Target, the putative methyltransferase YdaC from Ktedonobacteraceae (possibly a single domain of it): MINDNLFAHPRGILGRLGGQIMARSNRPLYEWTFSLLPIRSGESVLEVGFGAGEAIHMLTHRTQADQVVGIDASTQMLRLAKRRNATALLSGRAQLHQGYAEKLPFPENTFHVAFAINSVQIWADRKAAILELWRVLRPEGILALTFQPRHIKSELDFKAISDQLVFDLTQTGFSDVNLQIKPHKAANILCALGHK

Starting binder, a nanobody: QVQLQESGGGLVQAGGSLRLSCAASGTTISALEVGWYRQAPGKERELVASITGSGITNYADSVKGRFTISRDNAKNTVYLQMNSLKPEDTAVYYCAVNLVITRMRVDDIDYWGQGTQVTVSS

In silico complex, binder last:
């Protein structure tokens, strides 16, 4: 287990500045993540850490996914996401849960696609969360973990973070694990992909 | 426009049974968290039982083994089967729906029914 401390930053700093930035500037991260994922008609999709529900809203309006499910620990975010996604929630097209990545309230082999955007750094137990994501994915299901580590300035530290995510996915049992990197002036963006 | 209509309340002798129904319109309850609450005179409204879209149930300790929550998706209806009723079960019973799954906290409930009276005599 190498470089776990590089993920651990106080939620207070990220919550104050990152919360406003995440609400307004995360759309490019969602667009890029979706470009890497095969979301097909009739499929079920899970987002861990849905925040204000922007990605849930995009999925219900832009894809033919049959079920769009989200889980977030923050009851305040849940309230915002509820208002944004009310139509999809009323129809049953979307479901939103309060909960934690380390103990997902879903049966095994449920989702075709799972993803998390700028959430991996706040999980209390990253290995447990990734194991839960593996459990709830169907065989042949795909996981995407997208992260823009704005607090990291060196190329060596960025590589350490990305290598650690690839290692964690591989050790959990994901196959075809690979890393996608999108350059960005403020901080590069990584996406670790794995198949069940 | 979500509407919840309870039925099945009434007067029953201690040890008896009642079945409450909550018929919903304006939403598809099979994907939502649905619960039954009760409020006795002078007391706060309390959760009795809940059921999630995946069928996970939760019960208050005071009713475990006596009450059963269930759902009929074709009728968009949730039921509460109440057996071995006690005078302490006397209350107005409310159907409740939350658009998000948060363990049915009272402050987070989005829609309430009008309530149905259950009276258990000794």
């Amino acid at each position: 287990m190498i470089n776990d401390n590089l993920f651990a930053h106080p939620r207070g700093i990220l919550g104050r500045l990152g919360g406003q930035i995440m609400a307004r500037s995360n759309r490019p991260l969602y667009e890029w993540t979706f470009s890497l994922l095969p979301i097909r008609s009739g499929e079920s999709v899970l987002e861990v850490g849905f925040g204000a529900g922007e990605a849930i809203h995009m999925l219900t309006h832009r894809t033919q996914a049959d079920q769009v499910v989200g889980i977030d620990a923050s009851t305040q975010m849940l309230r915002l996401a509820k208002r944004r996604n009310a139509t999809a929630l009323l129809s049953g097209r979307a479901q939103l849960h309060q909960g934690y990545a380390e103990k997902l309230p879903f049966p095994e082999n449920t989702f075709h696609v799972a993803f998390a955007i700028n959430s991996v750094q706040i999980w209390a137990d990253r290995k447990a969360a990734i194991l839960e994501l593996w459990r709830v994915l169907r065989p042949e299901g795909i996981l995407a973990l997208t992260f823009q580590p704005r607090h990291i300035k060196s190329e060596l530290d960025f590589k350490a973070i990305s290598d650690q995510l690839v290692f964690d996915l591989t050790q959990t049992g994901f196959s075809d694990v690979n890393l996608q990197i999108k350059p960005h002036k403020a901080a590069n963006i990584l996406c670790a992909l794995g198949h069940k | 426009q979500v509407q919840l209509q309870e039925s099945g309340g009434g007067l029953v002798q201690a040890g008896g049974s009642l079945r409450l129904s909550c018929a919903a319109s304006g939403t598809t309850i099979s994907a939502l968290e649905v619960g039954w609450y009760r409020q006795a005179p002078g007391k706060e409204r309390e959760l009795v039982a809940s059921i999630t879209g995946s069928g996970i149930t939760n019960y208050a300790d005071s009713v475990k083994g006596r009450f059963t929550i269930s759902r009929d998706n074709a009728k968009n209806t949730v039921y509460l089967q109440m057996n071995s009723l006690k005078p302490e079960d006397t209350a107005v019973y409310y159907c409740a729906v939350n658009l998000v799954i948060t363990r049915m906290r009272v402050d987070d409930i989005d829609y309430w029914g009008q309530g149905t009276q259950v009276t258990v005599s000794s």

The site lay where a helical region of the target adjoined its strands, with residues numbered sequentially along each chain rather than by an antibody scheme. In the binder's CDR1, Thr27 and Thr28 hydrogen-bonded to the backbone of target Leu90. In CDR3, Leu99 and Val100 rested against the helical region, Ile101 paired with a strand, and Asp110 formed a salt bridge with target Lys82. All structures and outcomes described here were computed, and none was confirmed by experiment.

The first step was Ser54→Phe in CDR2, where the serine had no lasting contact with the target. Predicted binding was improved, and the variant became the running best. The new ring lay against target Val69, Gln95, His97, Phe106, Pro107, Thr110 and Phe111, while binder Ala31 gained contact with Gln95. A large nonpolar side chain probably covered a partly aromatic patch that serine was too short to reach.

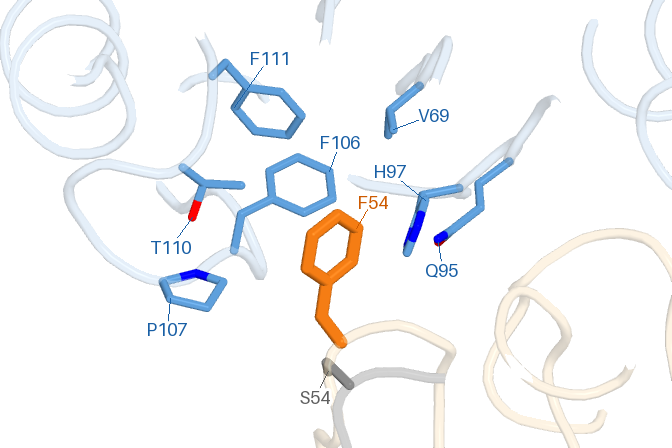
Ser54→Phe beside target Val69, His97, Phe106 and Phe111, with the old side chain gray, the new one orange and target residues blue. Each close-up shows one of several predicted models, with close polar atoms joined by dashes; the text counts only contacts that most of the models share.

Step 2 combined Ala31→Leu/Tyr111→Phe. The alanine, in CDR1, had sat against target Gly92 and Gln95, and the CDR3 tyrosine had grazed Leu90. Predicted affinity was much lower, and the pair was dropped. Leu31 touched Gly92 and made a backbone hydrogen bond to Gln95, and the binder's new Phe111 met Leu90, but Phe54 lost target Val69. The bulkier leucine may have shifted the binder, although neither mutation was tested alone.

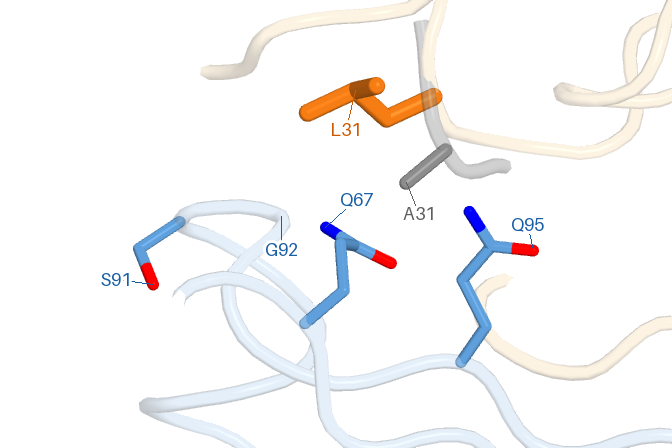
Ala31→Leu with target Gln67, Ser91, Gly92 and Gln95.

In step 3, Leu99→Val shortened a side chain that had lain against target Lys82, Leu89 and Leu90. Predicted binding was essentially unchanged, so leucine stayed. Valine retained only Leu89, suggesting that a smaller aliphatic group sufficed here.

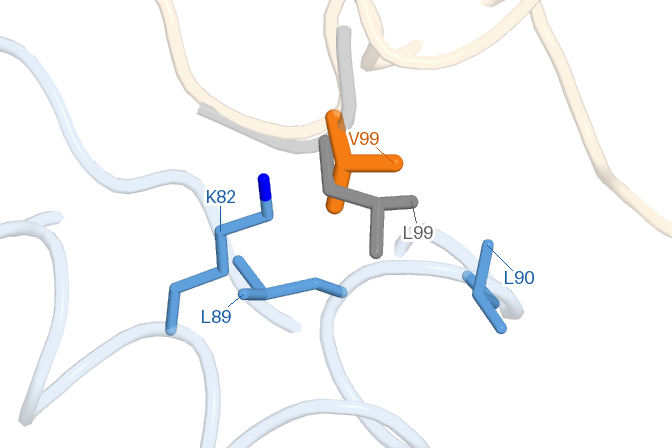
Leu99→Val with target Lys82, Leu89 and Leu90.

Step 4, Asp108→Tyr, replaced a CDR3 residue that only brushed target Lys82. The variant scored about level with the running best and was not kept. Tyrosine reached target Thr75 and Arg79 and hydrogen-bonded to the latter. These added contacts may have done little more than repay the cost of taking polar groups out of water.

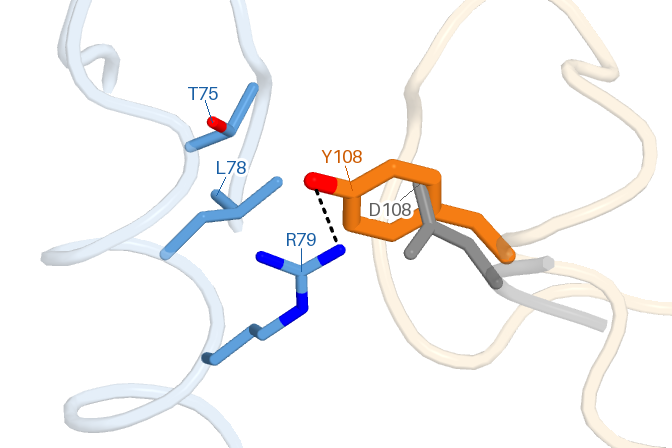
Asp108→Tyr with target Thr75, Leu78 and Arg79.

Step 5 made Asp110→Gly at the binder's salt bridge to target Lys82. Predicted binding was far weaker, and the mutation was rejected. The variant could not be placed reliably on the target, so its contacts were unknown. Losing the charge pair was a likely cause, perhaps compounded by glycine loosening the loop.

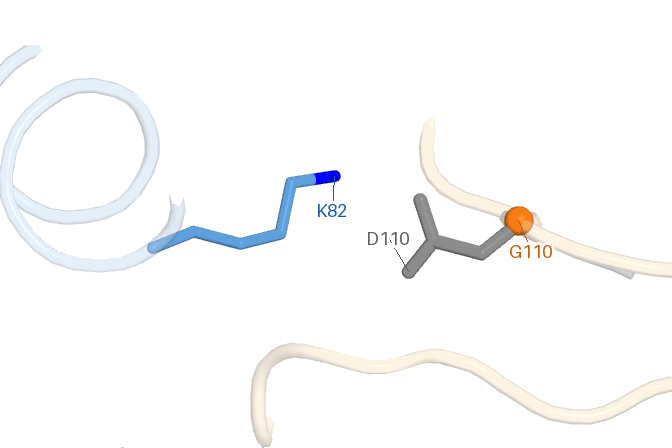
Asp110→Gly near target Lys82, with the variant overlaid on the earlier design's pose.

Leu99→Glu, in step 6, put a charge where leucine had contacted target Lys82, Leu89 and Leu90. It scored far below the running best and was discarded. No dependable binding geometry emerged. Although a lysine was nearby, a carboxylate was probably a poor neighbor for the target's leucines, which could not replace its lost water.

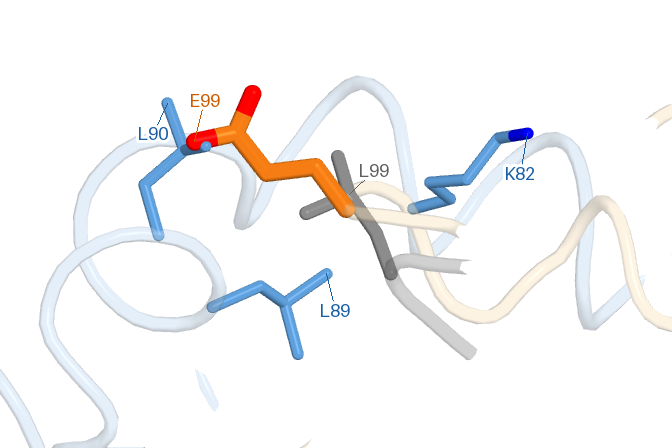
Leu99→Glu, superimposed on the earlier pose, with target Lys82, Leu89 and Leu90.

Step 7 paired Leu99→Ile/Ile101→Val. Leu99 had the same partners as before, while Ile101 had lain against target His97 and made backbone hydrogen bonds with Leu96 and Gln98. Predicted affinity was about the same, and neither mutation was retained. Ile99 touched only Lys82, whereas Val101 preserved its predecessor's interactions. Both positions seemed to tolerate exchanges among aliphatic residues.

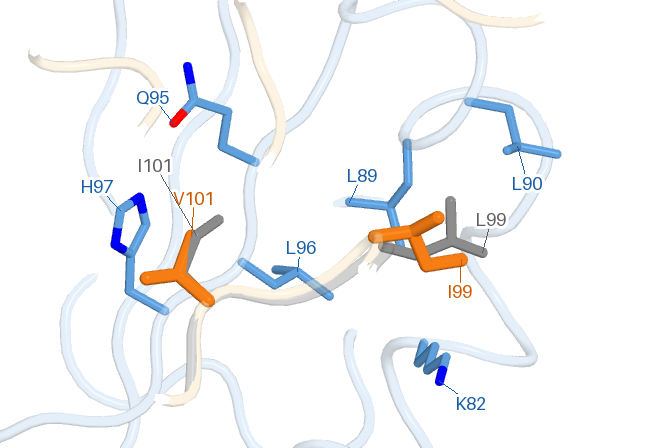
Leu99→Ile/Ile101→Val with target Lys82, Leu89, Leu90, Leu96 and His97.

Step 8 was Phe54→Tyr/Asp110→Ser, altering both the ring on the target's aromatic patch and the partner of target Lys82. Predicted binding was reduced, so the running best stood. Tyr54 kept target Gln95, Phe106, Pro107 and Thr110 but lost Val69, His97 and Phe111. Ser110 offered Lys82 a hydrogen bond in place of the salt bridge. Either the poorer fit of the ring or the missing charge could have been responsible.

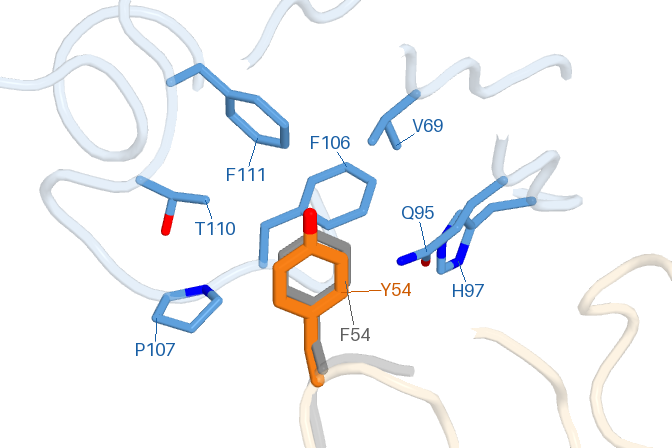
Phe54→Tyr with target Val69, Gln95, His97, Phe106, Pro107, Thr110 and Phe111.

In step 9, Ala31→Asn replaced the methyl group that met target Gly92 and Gln95. Predicted affinity was lower, and alanine remained. Asparagine still touched Gln95 and formed hydrogen bonds to it, to Gln67 and to the Gly92 backbone. Such bonds compete with water, and here they may not have compensated for accommodating a larger, polar group.

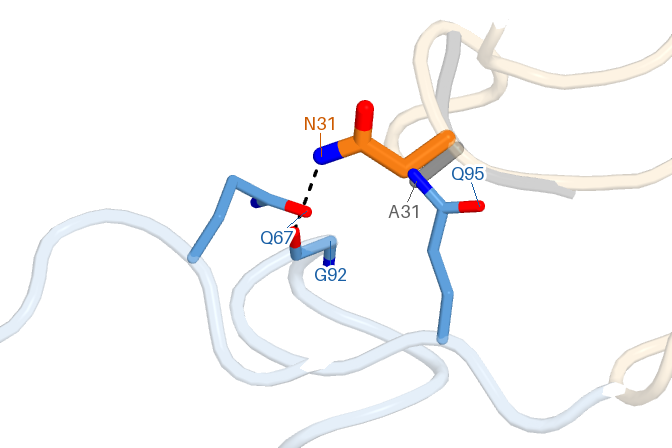
Ala31→Asn with target Gln67, Gly92 and Gln95.

Step 10 introduced Ile101→Asp at the residue that paired with target Leu96 and Gln98 and leaned on His97. Predicted binding barely moved, and isoleucine was kept. Aspartate maintained these interactions and added a hydrogen bond to His97. Since valine had also been tolerated, this position probably contributed mainly through its backbone.

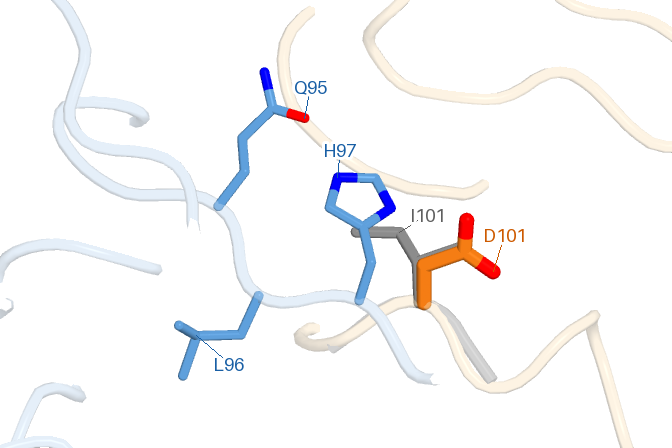
Ile101→Asp with target Gln95, Leu96 and His97.

Step 11, Ala31→Thr, returned to the binder's contact with target Gly92 and Gln95. The variant scored above the running best and replaced it. Threonine touched the same partners, so the contacts alone did not explain the gain. Its compact, partly polar side chain may have fitted this spot more closely than alanine did.

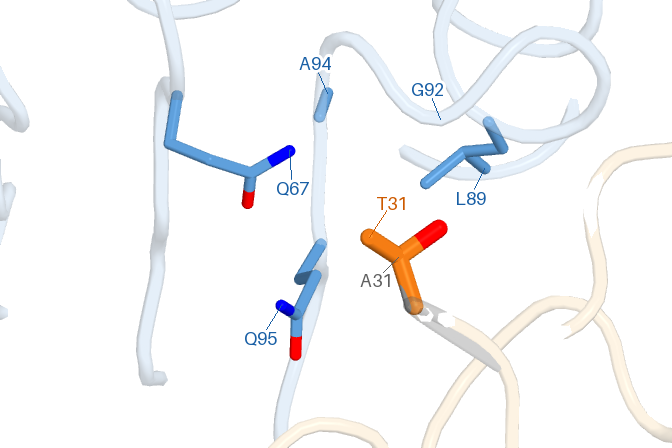
Ala31→Thr with target Gln67, Leu89, Gly92, Ala94 and Gln95.

Step 12 joined Leu32→Glu/Leu99→Tyr. Leu32, in CDR1, had lightly touched target Leu89, and Leu99 had covered Lys82, Leu89 and Leu90. Predicted binding was greatly reduced, and both leucines stayed. The variant's position on the target was too uncertain to interpret. A charge near Leu89 or an oversized ring at position 99 could each have disturbed this nonpolar area.

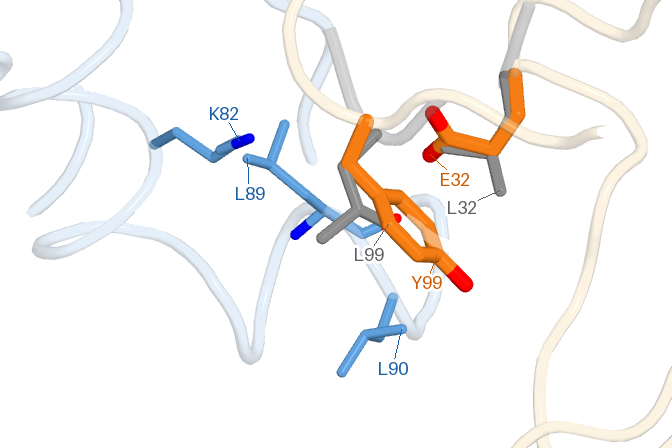
Leu32→Glu/Leu99→Tyr, laid over the earlier pose, with target Lys82, Leu89 and Leu90.

Step 13 made Thr28→Val/Ser30→Gly in CDR1. Thr28 had shared a backbone hydrogen bond with target Leu90, while Ser30 had no persistent partner. Predicted binding was stronger, and both mutations were carried forward. Val28 kept the bond and also settled against target Ser91 and Gly92, and binder Thr27 now pressed on Leu90. Gly30 remained out of contact. Closer packing by valine or extra backbone freedom from glycine may have helped, but their effects were not separated.

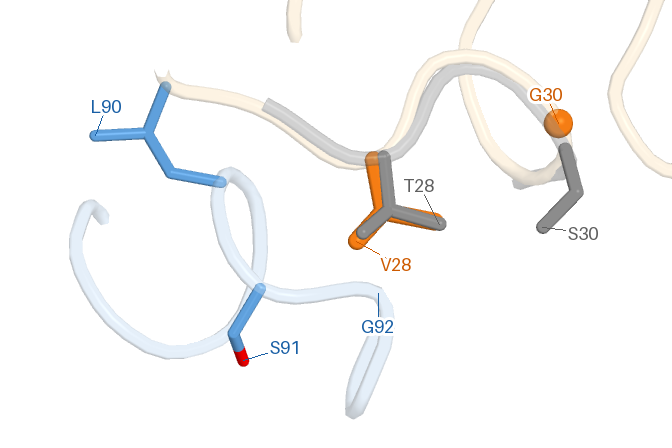
Thr28→Val/Ser30→Gly with target Leu90, Ser91 and Gly92.

In step 14, Thr31→Val exchanged a hydroxyl for a methyl group next to target Gly92 and Gln95. Predicted affinity was far lower, so threonine was retained. Valine touched the same residues, leaving the loss unexplained by contacts. Because the two side chains are similar in shape, the result suggested that the hydroxyl mattered in these polar surroundings, even though no hydrogen bond from it to the target was evident.

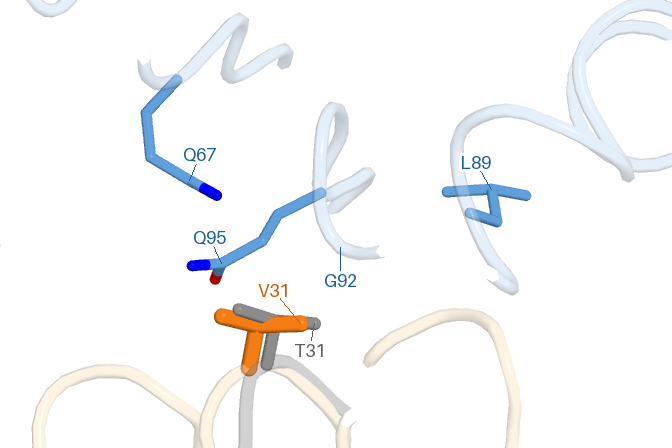
Thr31→Val with target Gln67, Leu89, Gly92 and Gln95.

Step 15 was Asp110→Pro, at the binder residue that both lay against target Lys82 and paired with its charge. The variant scored far below the running best and was set aside. It yielded no trustworthy pose. Proline restricts the backbone whereas glycine frees it, so their shared loss of the carboxylate was the simplest explanation for both results.

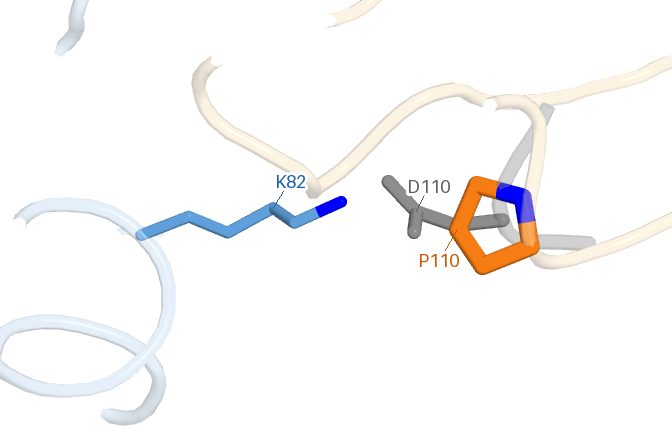
Asp110→Pro near target Lys82, shown on the earlier design's pose.

Step 16, Glu33→Gln, neutralized a CDR1 residue that made no regular contact with the target. Predicted affinity was higher, giving a new running best. Glutamine did not engage the target either, but binder Thr102 gained contact with target Leu78. The effect was presumably indirect, perhaps through the seating of CDR3 or the binder's overall charge.

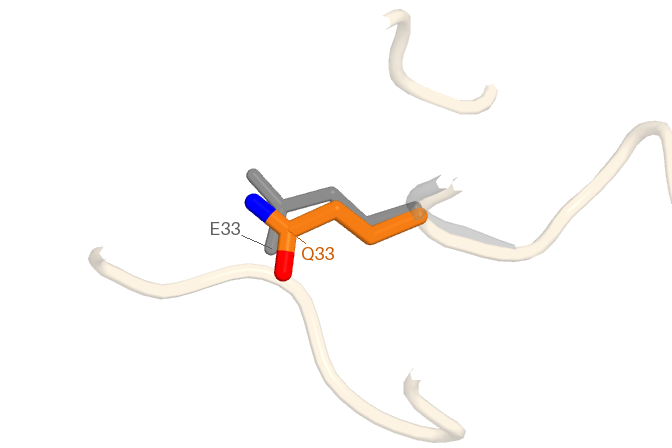
Glu33→Gln, with no target residue near enough to be drawn.

Step 17 combined Thr31→Val/Ile56→Val. Thr31 had met target Gly92 and Gln95, and Ile56, in CDR2, had rested on Pro105. Predicted binding was weaker, and the pair was not adopted. Val31 kept its partners, while the shorter Val56 scarcely reached Pro105. The loss agreed with the earlier result for valine at position 31, but the part played by position 56 could not be isolated.

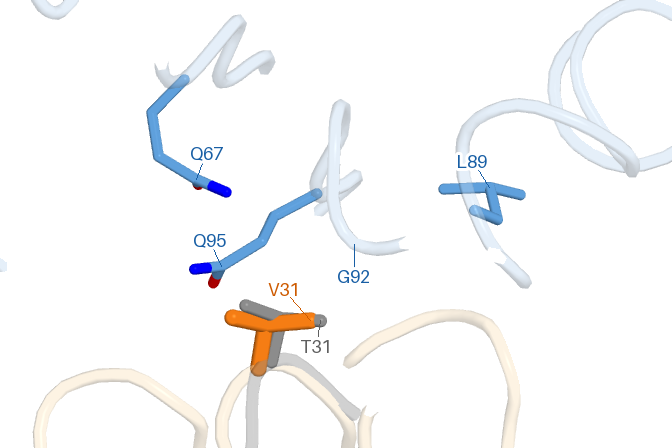
Thr31→Val beside target Gln67, Leu89, Gly92 and Gln95.

The best design overall came from step 16 and carried Thr28→Val/Ser30→Gly/Ala31→Thr/Glu33→Gln/Ser54→Phe. Its interface was modelled with confidence, and its predicted binding was far stronger than that of the starting nanobody.

Its sequence was: QVQLQESGGGLVQAGGSLRLSCAASGTVIGTLQVGWYRQAPGKERELVASITGFGITNYADSVKGRFTISRDNAKNTVYLQMNSLKPEDTAVYYCAVNLVITRMRVDDIDYWGQGTQVTVSS

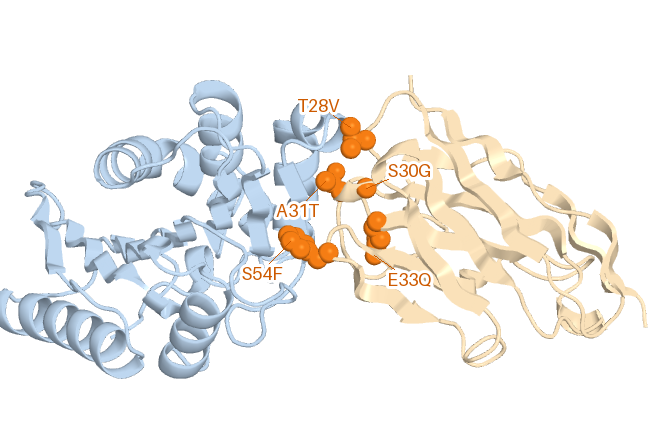
The whole final complex, with the target pale blue, the binder pale orange and the side chains that differ from the start as orange spheres.

For this target, the predictions favored phenylalanine at binder position 54, covering the patch around target Val69, His97, Phe106 and Phe111, and aspartate at binder position 110, paired with target Lys82. They favored an aliphatic residue at 99, beside target Leu89 and Leu90, and threonine at 31, against target Gly92 and Gln95. Binder position 101 supplied backbone pairing with the target strand and accepted quite different side chains. Val28 with Gly30, and a neutral Gln33, were also preferred. The changes to avoid were glutamate at 99, glycine or proline at 110, and valine or asparagine at 31. Leucine at 31 and tyrosine at 54 or 99 were suspect, though tested only alongside other mutations. Extra side-chain hydrogen bonds at 31, 101 and 108 brought no predicted gain.